Designing a minibinder against a fungal ergosterol biosynthesis protein

Our target was an ergosterol biosynthesis protein from Eurotiomycetidae, or possibly one domain of it. The site was largely helical, formed by stretches near the two ends of the chain, with hydrophobic side chains among polar and positively charged ones.

Here is the target sequence: MASLYYTSTLICLATTPKHISIGIHHVHKAIDQIPAIPESARGKALAPTTWDFSVGVLGILSLLNYKWATKGGPRTWEESAVIYTWMCTGAVIGWRYFRMKMYPGLGFLWLAPALSVLGMWVG

We began with this helical minibinder of 81 residues: SEKEKEKDLRITALLAKISFVIFFDDEAEEDNFLIHNVLESDPENKEEIEFRRERLKKRYEEMAKEVIELLKELIEVLKEP

Modelled complex:
Amino acid sequence: MASLYYTSTLICLATTPKHISIGIHHVHKAIDQIPAIPESARGKALAPTTWDFSVGVLGILSLLNYKWATKGGPRTWEESAVIYTWMCTGAVIGWRYFRMKMYPGLGFLWLAPALSVLGMWVG
Amino acid sequence: SEKEKEKDLRITALLAKISFVIFFDDEAEEDNFLIHNVLESDPENKEEIEFRRERLKKRYEEMAKEVIELLKELIEVLKEP
């Protein structure tokens, strides 16, 4: 059902500017406070870089869900596997978000992959 | 058909709005996160915690009312042929 894939697309797109804003206002600021000494230098470099890389993941998933909305769902088993991989990793990371009361992230981590799985199942 | 596409757009708009009402409330997010991860550890924060909890309760009550009305509208759209 195309509406489910379109909604997942919109969640990914709306999450993107919020993710960038959190990077600027929270993640990078927190990491800047960590001293650049041998014990912490690698984590200090990797954490904000990995956060910023996730913008690309949001972009890829928005494009894939848009494709699925316009083409009647995934066309190959590999595309279906992408949806299930997103669902599984979102469930694990989303549980961490839930425990920390970071509920808006659950829109991308739990709701969007659930909508895409449902879209695949109802056709 | 253009009729099917228009119905899909209306369903998408309602689903997106429901999703945004629930998951994109920055004030509720801030209040929840600060209470749980920062403020609860210090007894001197009691008044601030109470203020934020009361504000949060009002936000969730309004959210629930809005989501219920959006769900009713979505059900009516889904019933259309």

All structures and binding effects here were computed, and none has been tested by experiment. Each candidate was made by changing binder residues in the running best, initially the starting design, and was then compared with it.

The first candidate carried E29L/N32W/H36E in helix 2. Glu29 had formed a salt bridge with target Lys18 and touched Pro104, while Asn32 met target Tyr103. His36 had hydrogen-bonded to the target's Arg99 backbone, beside Met100 and Lys101. This candidate ranked far lower and could not be placed reliably on the target. Losing those polar links may have contributed.

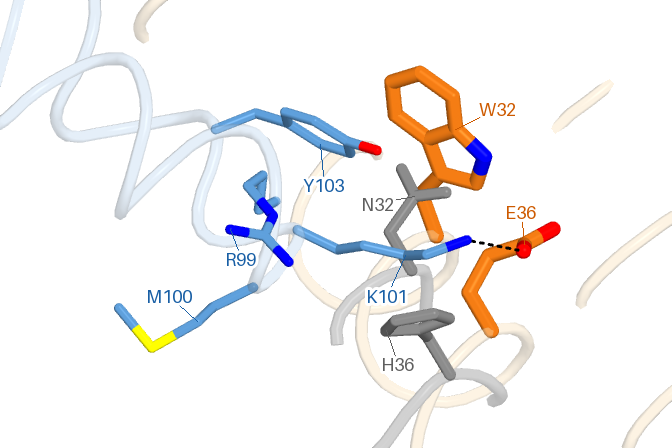
H36E and N32W near target Arg99, Met100, Lys101 and Tyr103, with old side chains gray, new ones orange and target residues blue. Dashes in these pictures mark polar contacts in a single prediction; a bond that most other predictions lack is treated as absent in the text.

Next came F20S/F23L/F24V/Y60K. On the target, Phe20 had covered Leu10 and Ala14; Phe23 had met Pro104, Leu106, Gly107 and Leu111; Phe24 had touched Ala14, Thr15 and Lys18; and Tyr60 had grazed Tyr103. The ranking fell steeply, and no dependable complex emerged. Shrinking the phenylalanines together probably removed too much hydrophobic surface.

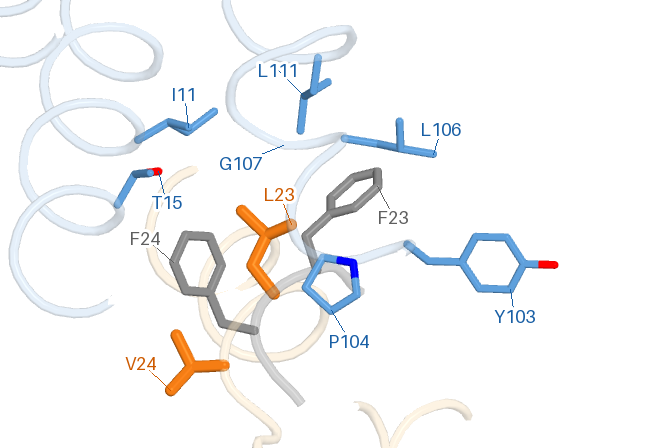
F23L and F24V with target Thr15, Pro104, Gly107 and Leu111.

F23M changed only the helix 1 ring that lay against target Pro104, Leu106, Gly107 and Leu111. It ranked higher and became the running best. Met23 kept target Gly107 and reached Ile11. Binder Phe20 also gained target Ile11, while Phe24 lost target Thr15. A flexible hydrophobic chain may have fitted between the target helices better than a rigid ring.

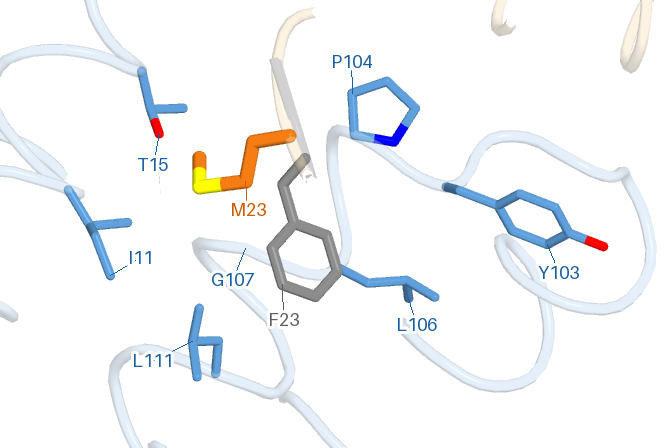
F23M among target Ile11, Pro104, Leu106, Gly107 and Leu111.

On that background came L15T/M23L/E29R/F33Y. Leu15 had touched target Thr7, Met23 target Ile11 and Gly107, Glu29 target Lys18 and Pro104, and Phe33 target Met102. Binding was predicted to weaken greatly, with the binder's position left uncertain. Arginine facing a lysine could have been repulsive, although that change was not isolated.

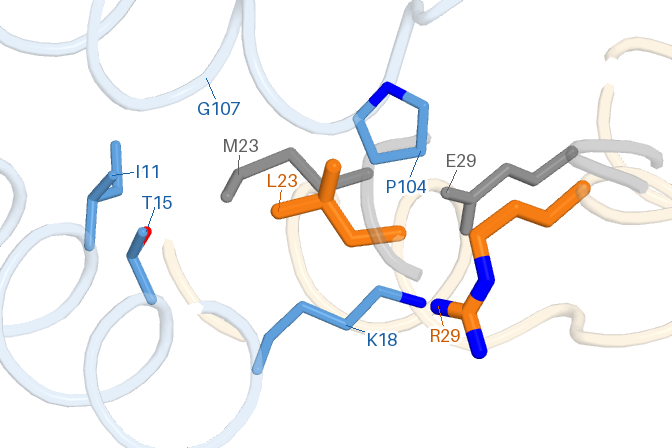
M23L and E29R, laid onto the earlier design's pose, near target Ile11, Lys18, Pro104 and Gly107.

In F20I/F33T/N37E, the old Phe20 had rested against target Leu10, Ile11 and Ala14, and Phe33 against target Met102, while Asn37 had hydrogen-bonded to the target's Met100 backbone. The candidate ranked far lower and lacked a trustworthy arrangement. Smaller, branched side chains may have left gaps, and glutamate cannot ordinarily donate a hydrogen bond as asparagine can.

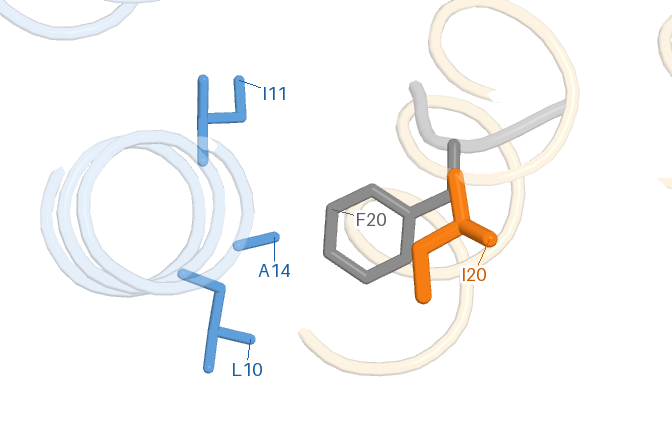
F20I, laid onto the earlier design's pose, beside target Leu10, Ile11 and Ala14.

Then consider L15A/S19M/I22F/E29Y. Leu15 had met target Thr7, Ser19 had met target Ile11, Ile22 had brushed target Leu111, and Glu29 had engaged target Lys18 and Pro104. It ranked much lower, with no clear placement. Crowding around positions 19 and 22 was one possible cause, and losing the negative charge another.

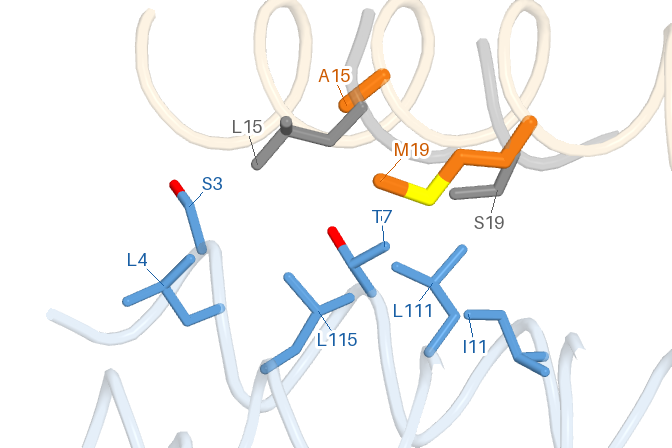
S19M and L15A with target Leu4, Thr7, Ile11 and Leu111.

L15M alone replaced the leucine beside target Thr7. The ranking was essentially unchanged, so the running best kept leucine. Met15 touched target Leu4 as well as Thr7, but that extra reach apparently added little by itself.

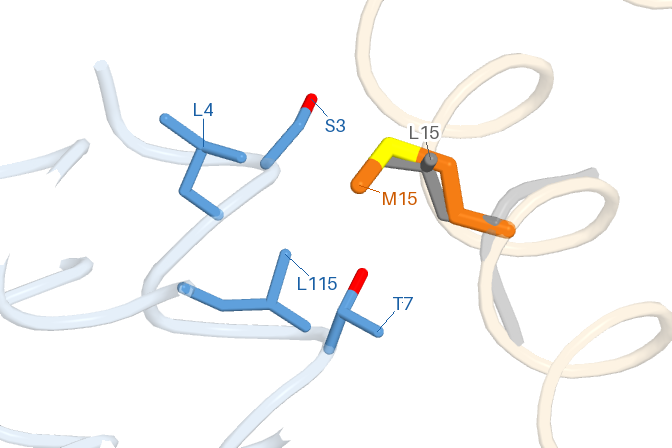
L15M beside target Ser3, Leu4, Thr7 and Leu115.

The next candidate was S19V/M23F/N32V/H36N. Ser19 had touched target Ile11, Met23 target Ile11 and Gly107, Asn32 target Tyr103, and His36 the target stretch from Arg99 to Lys101. Predicted binding weakened sharply, and the complex was poorly defined. Valine's reluctance to sit in helices may have compounded the loss of Met23.

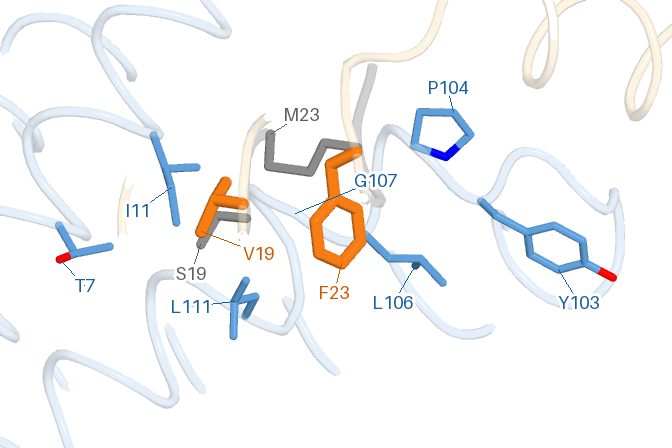
M23F and S19V near target Thr7, Ile11, Gly107 and Leu111.

D8N/E29L/F33L altered Asp8, which had a backbone hydrogen bond with target Ser3, along with Glu29 at target Lys18 and Pro104, and Phe33 at target Met102. It ranked far below the running best. With no credible pose to inspect, I can only suspect the lost charge pair and the smaller side chain at 33.

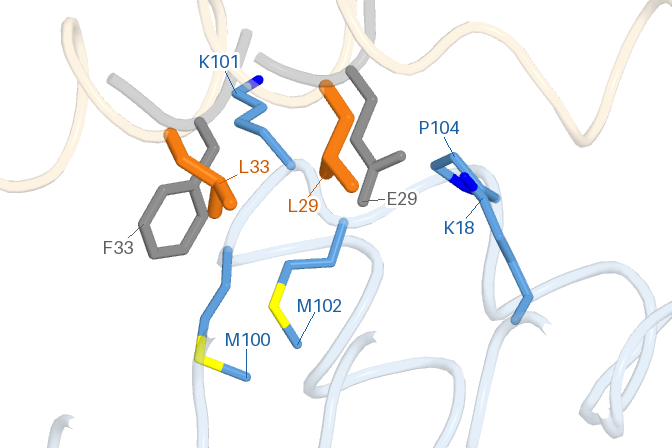
E29L and F33L with target Lys18, Met102 and Pro104.

With L15N/F24Y/E29D/H36N, the contacts at stake were Leu15 with target Thr7, Phe24 with target Ala14 and Lys18, Glu29 with target Lys18 and Pro104, and His36 with target Arg99 through Lys101. The set was predicted to weaken binding greatly, and its geometry remained unresolved. Polar groups at 15 and 24 may have been costly to bury.

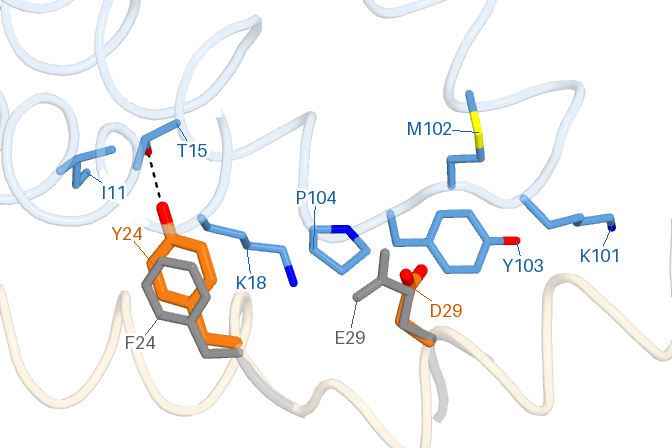
F24Y and E29D near target Thr15, Lys18 and Pro104.

L15V/D26E/F33L replaced Leu15 at target Thr7, Asp26 in its salt bridge with target Lys18, and Phe33 at target Met102. It ranked far lower, without a reliable interface. Each change preserved charge or hydrophobicity, which suggested that length and shape mattered too.

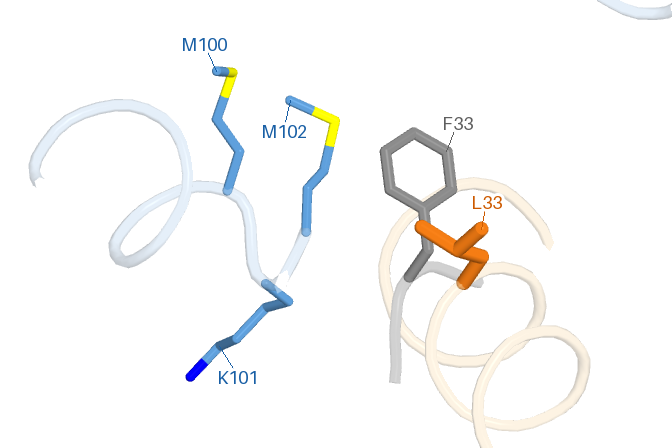
F33L beside target Met100, Lys101 and Met102.

D8E/L15M/S19A ran along helix 1, where Asp8, Leu15 and Ser19 had met target Ser3, Thr7 and Ile11, respectively. This candidate ranked higher, and all three changes were carried forward. Glu8 kept the backbone hydrogen bond and touched target Ala2, Met15 spanned target Leu4 and Thr7, and Ala19 stayed against target Ile11. Binder Ala16 gained target Leu10, and Asn32 hydrogen-bonded to the target's Lys101 backbone. Alanine plausibly suited both the helix and its hydrophobic neighbor. Since L15M alone had been neutral, the gain probably needed at least one of the other changes.

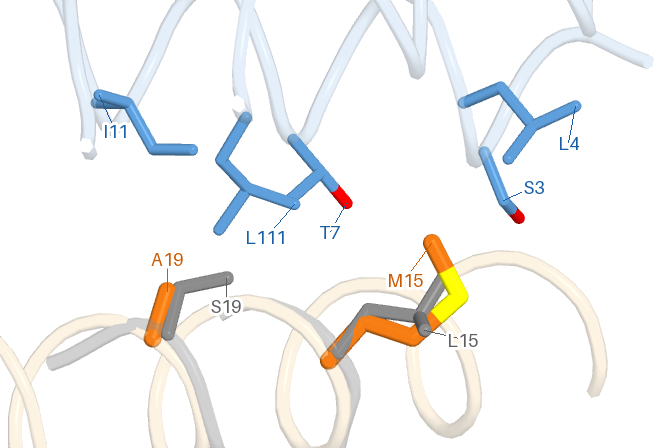
L15M and S19A with target Leu4, Thr7 and Ile11.

M23F then exchanged the methionine at target Ile11 and Gly107 for the original ring. Binding was predicted to weaken. Phe23 recovered its old partners and Phe24 regained target Thr15, but the new contacts of binder Ala16 and Asn32 disappeared. Again, reaching target Ile11 seemed more useful than spreading across the other helix.

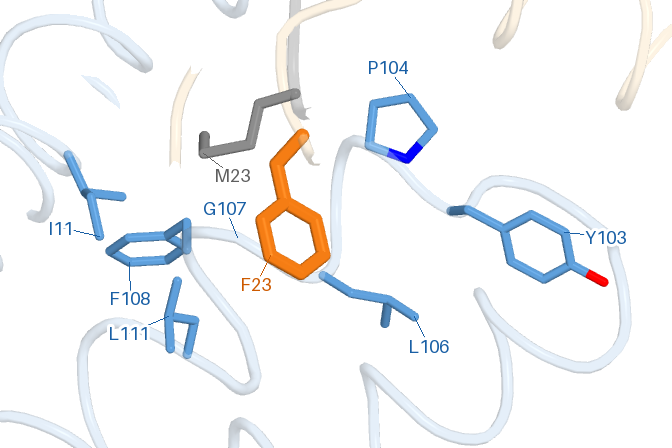
M23F among target Ile11, Pro104, Leu106, Gly107 and Leu111.

In M15Y/F24L/F33W, the outgoing Met15 had touched target Leu4 and Thr7, Phe24 target Ala14 and Lys18, and Phe33 target Met102. The result ranked much lower and had no convincing placement. The larger side chains at 15 and 33 may not have fitted, while leucine at 24 may have fallen short.

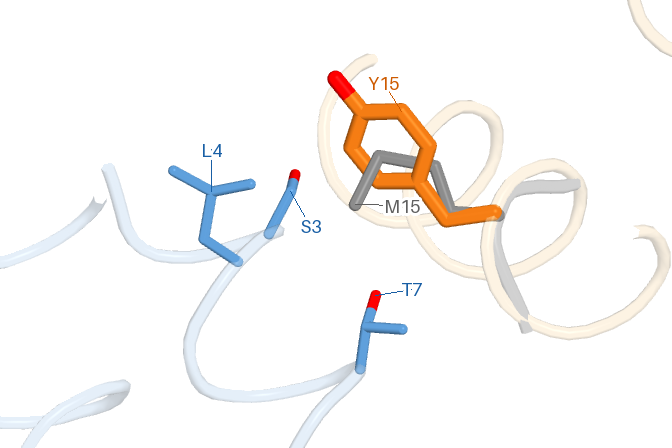
M15Y beside target Ser3, Leu4 and Thr7.

A16D/F24L/E29Y changed Ala16 at target Leu10, Phe24 at target Ala14 and Lys18, and Glu29 at target Lys18 and Pro104. It ranked far lower. Asp16 hydrogen-bonded to target Thr7 while still against Leu10, Leu24 made no lasting contact, and Tyr29 met target Tyr103 and Pro104 without a salt bridge. Among other shifts, binder Phe20 lost target Ile11. The new contacts probably could not repay these losses and the cost of a charge against leucine.

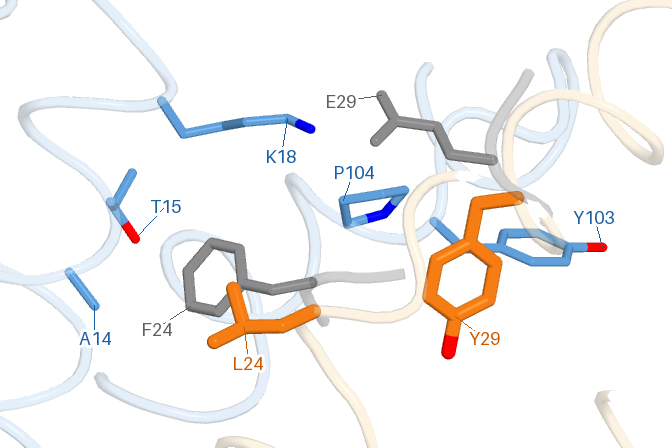
E29Y and F24L with target Ala14, Lys18, Tyr103 and Pro104.

E29D shortened the acid that paired with target Lys18 and touched Pro104. Predicted binding stayed about level, and the running best stood. Asp29 retained target Pro104 but lost the salt bridge, and binder Asn32 left target Tyr103. Perhaps binder Asp26 was enough to satisfy the lysine.

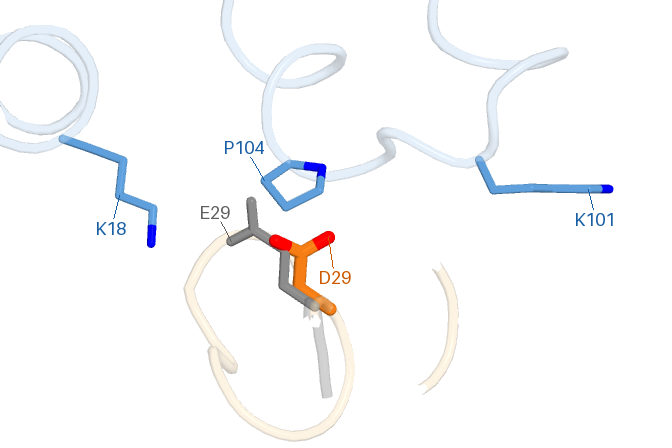
E29D near target Lys18, Lys101 and Pro104.

A19S/M23F/E73K involved Ala19 at target Ile11, Met23 at target Ile11 and Gly107, and Glu73, which had no regular partner on the target. This one ranked lower. Ser19 kept its contact, Phe23 met target Leu106, Gly107 and Leu111, and Lys73 stayed unengaged. The losses included binder Ala16 with target Leu10 and Phe24 with target Lys18. Given its earlier result alone, M23F could have explained the decline.

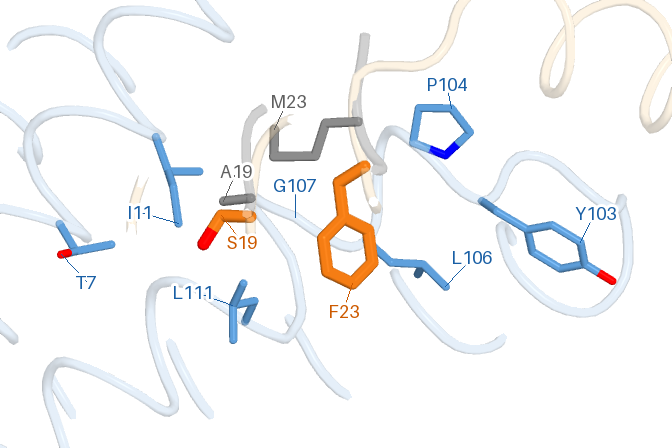
M23F and A19S with target Ile11, Leu106, Gly107 and Leu111.

D26A/E29D/E62K/E73K changed both acids paired with target Lys18, including Glu29 at target Pro104, plus two helix 3 glutamates outside the interface. It was predicted to strengthen binding and became the running best. Ala26 let go of the target, while Asp29 now bridged to target Lys18 and touched Pro104. Binder Asn32 lost its hydrogen bond to target Lys101. Removing a competing acid may have let Asp29 pair with the lysine. The new lysines made no persistent contact, so the contacts did not fully explain the gain.

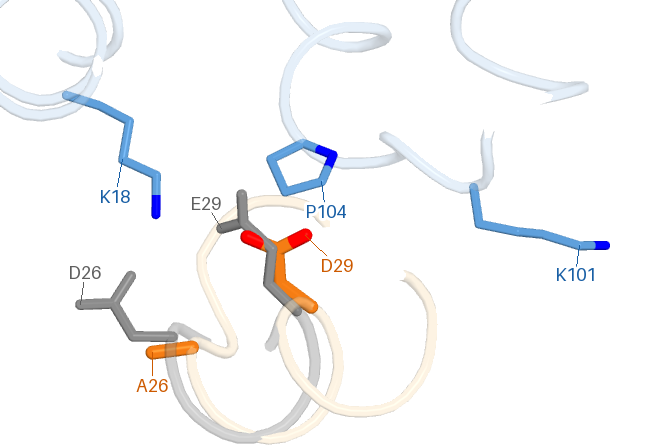
E29D and D26A near target Lys18, Lys101 and Pro104.

N37S shortened the residue that hydrogen-bonded to the target's Met100 backbone. The candidate ranked lower and was set aside. Ser37 only skimmed that methionine, probably because serine was too short to keep the bond.

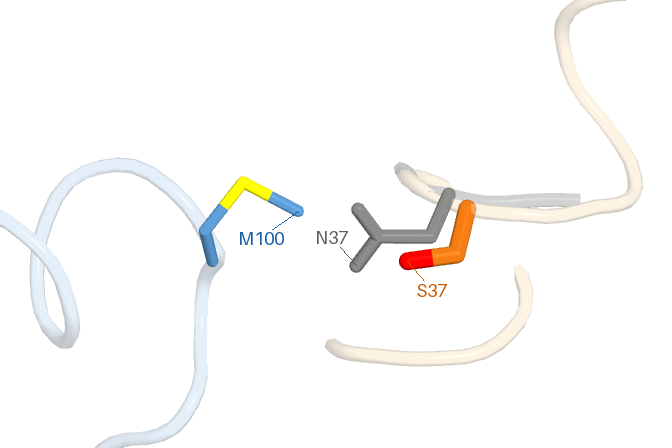
N37S beside target Met100.

The overall best therefore carried D8E/L15M/S19A/F23M/D26A/E29D/E62K/E73K. It ranked far higher than the starting design, and its interface was predicted with confidence.

Its sequence was: SEKEKEKELRITALMAKIAFVIMFDAEADEDNFLIHNVLESDPENKEEIEFRRERLKKRYEKMAKEVIELLKKLIEVLKEP

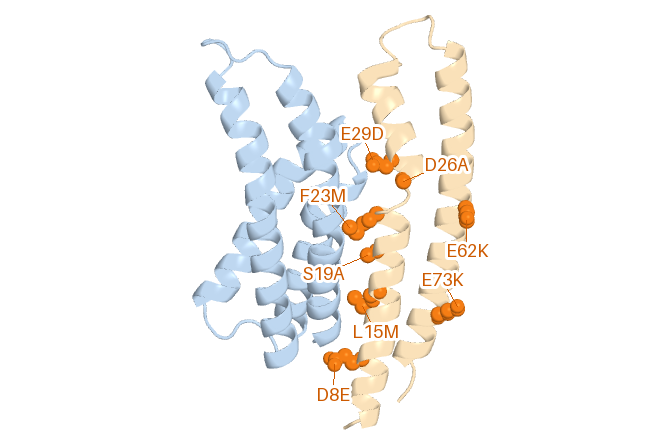
The whole final complex, with the target pale blue, the binder pale orange and side chains that differ from the start as orange spheres.

So what did this target want from a binder? Along helix 1 and the following loop, the predictions favored a hydrophobic face of mixed sizes: methionine at 15 against target Leu4 and Thr7, alanines at 16 and 19 against target Leu10 and Ile11, and phenylalanines at 20 and 24 around target Ala14. The clearest preference was for methionine over phenylalanine at 23, between target Ile11 and Gly107. Binder Glu8 and Thr12 added hydrogen bonds to target Ser3.

On helix 2, the predictions favored an acid within reach of target Lys18, finally Asp29, and asparagine over serine at 37 for the target's Met100 backbone. Binder Asn32, Phe33 and His36 met target Tyr103, Met102 and the Arg99 backbone, respectively, although none was changed alone.

The predictions argued against phenylalanine at 23 and serine at 37. Less certainly, because those changes came in groups, they also argued against replacing the rings at 20, 24 and 33, putting a charge on the hydrophobic face at 16, or giving up the acid at 29.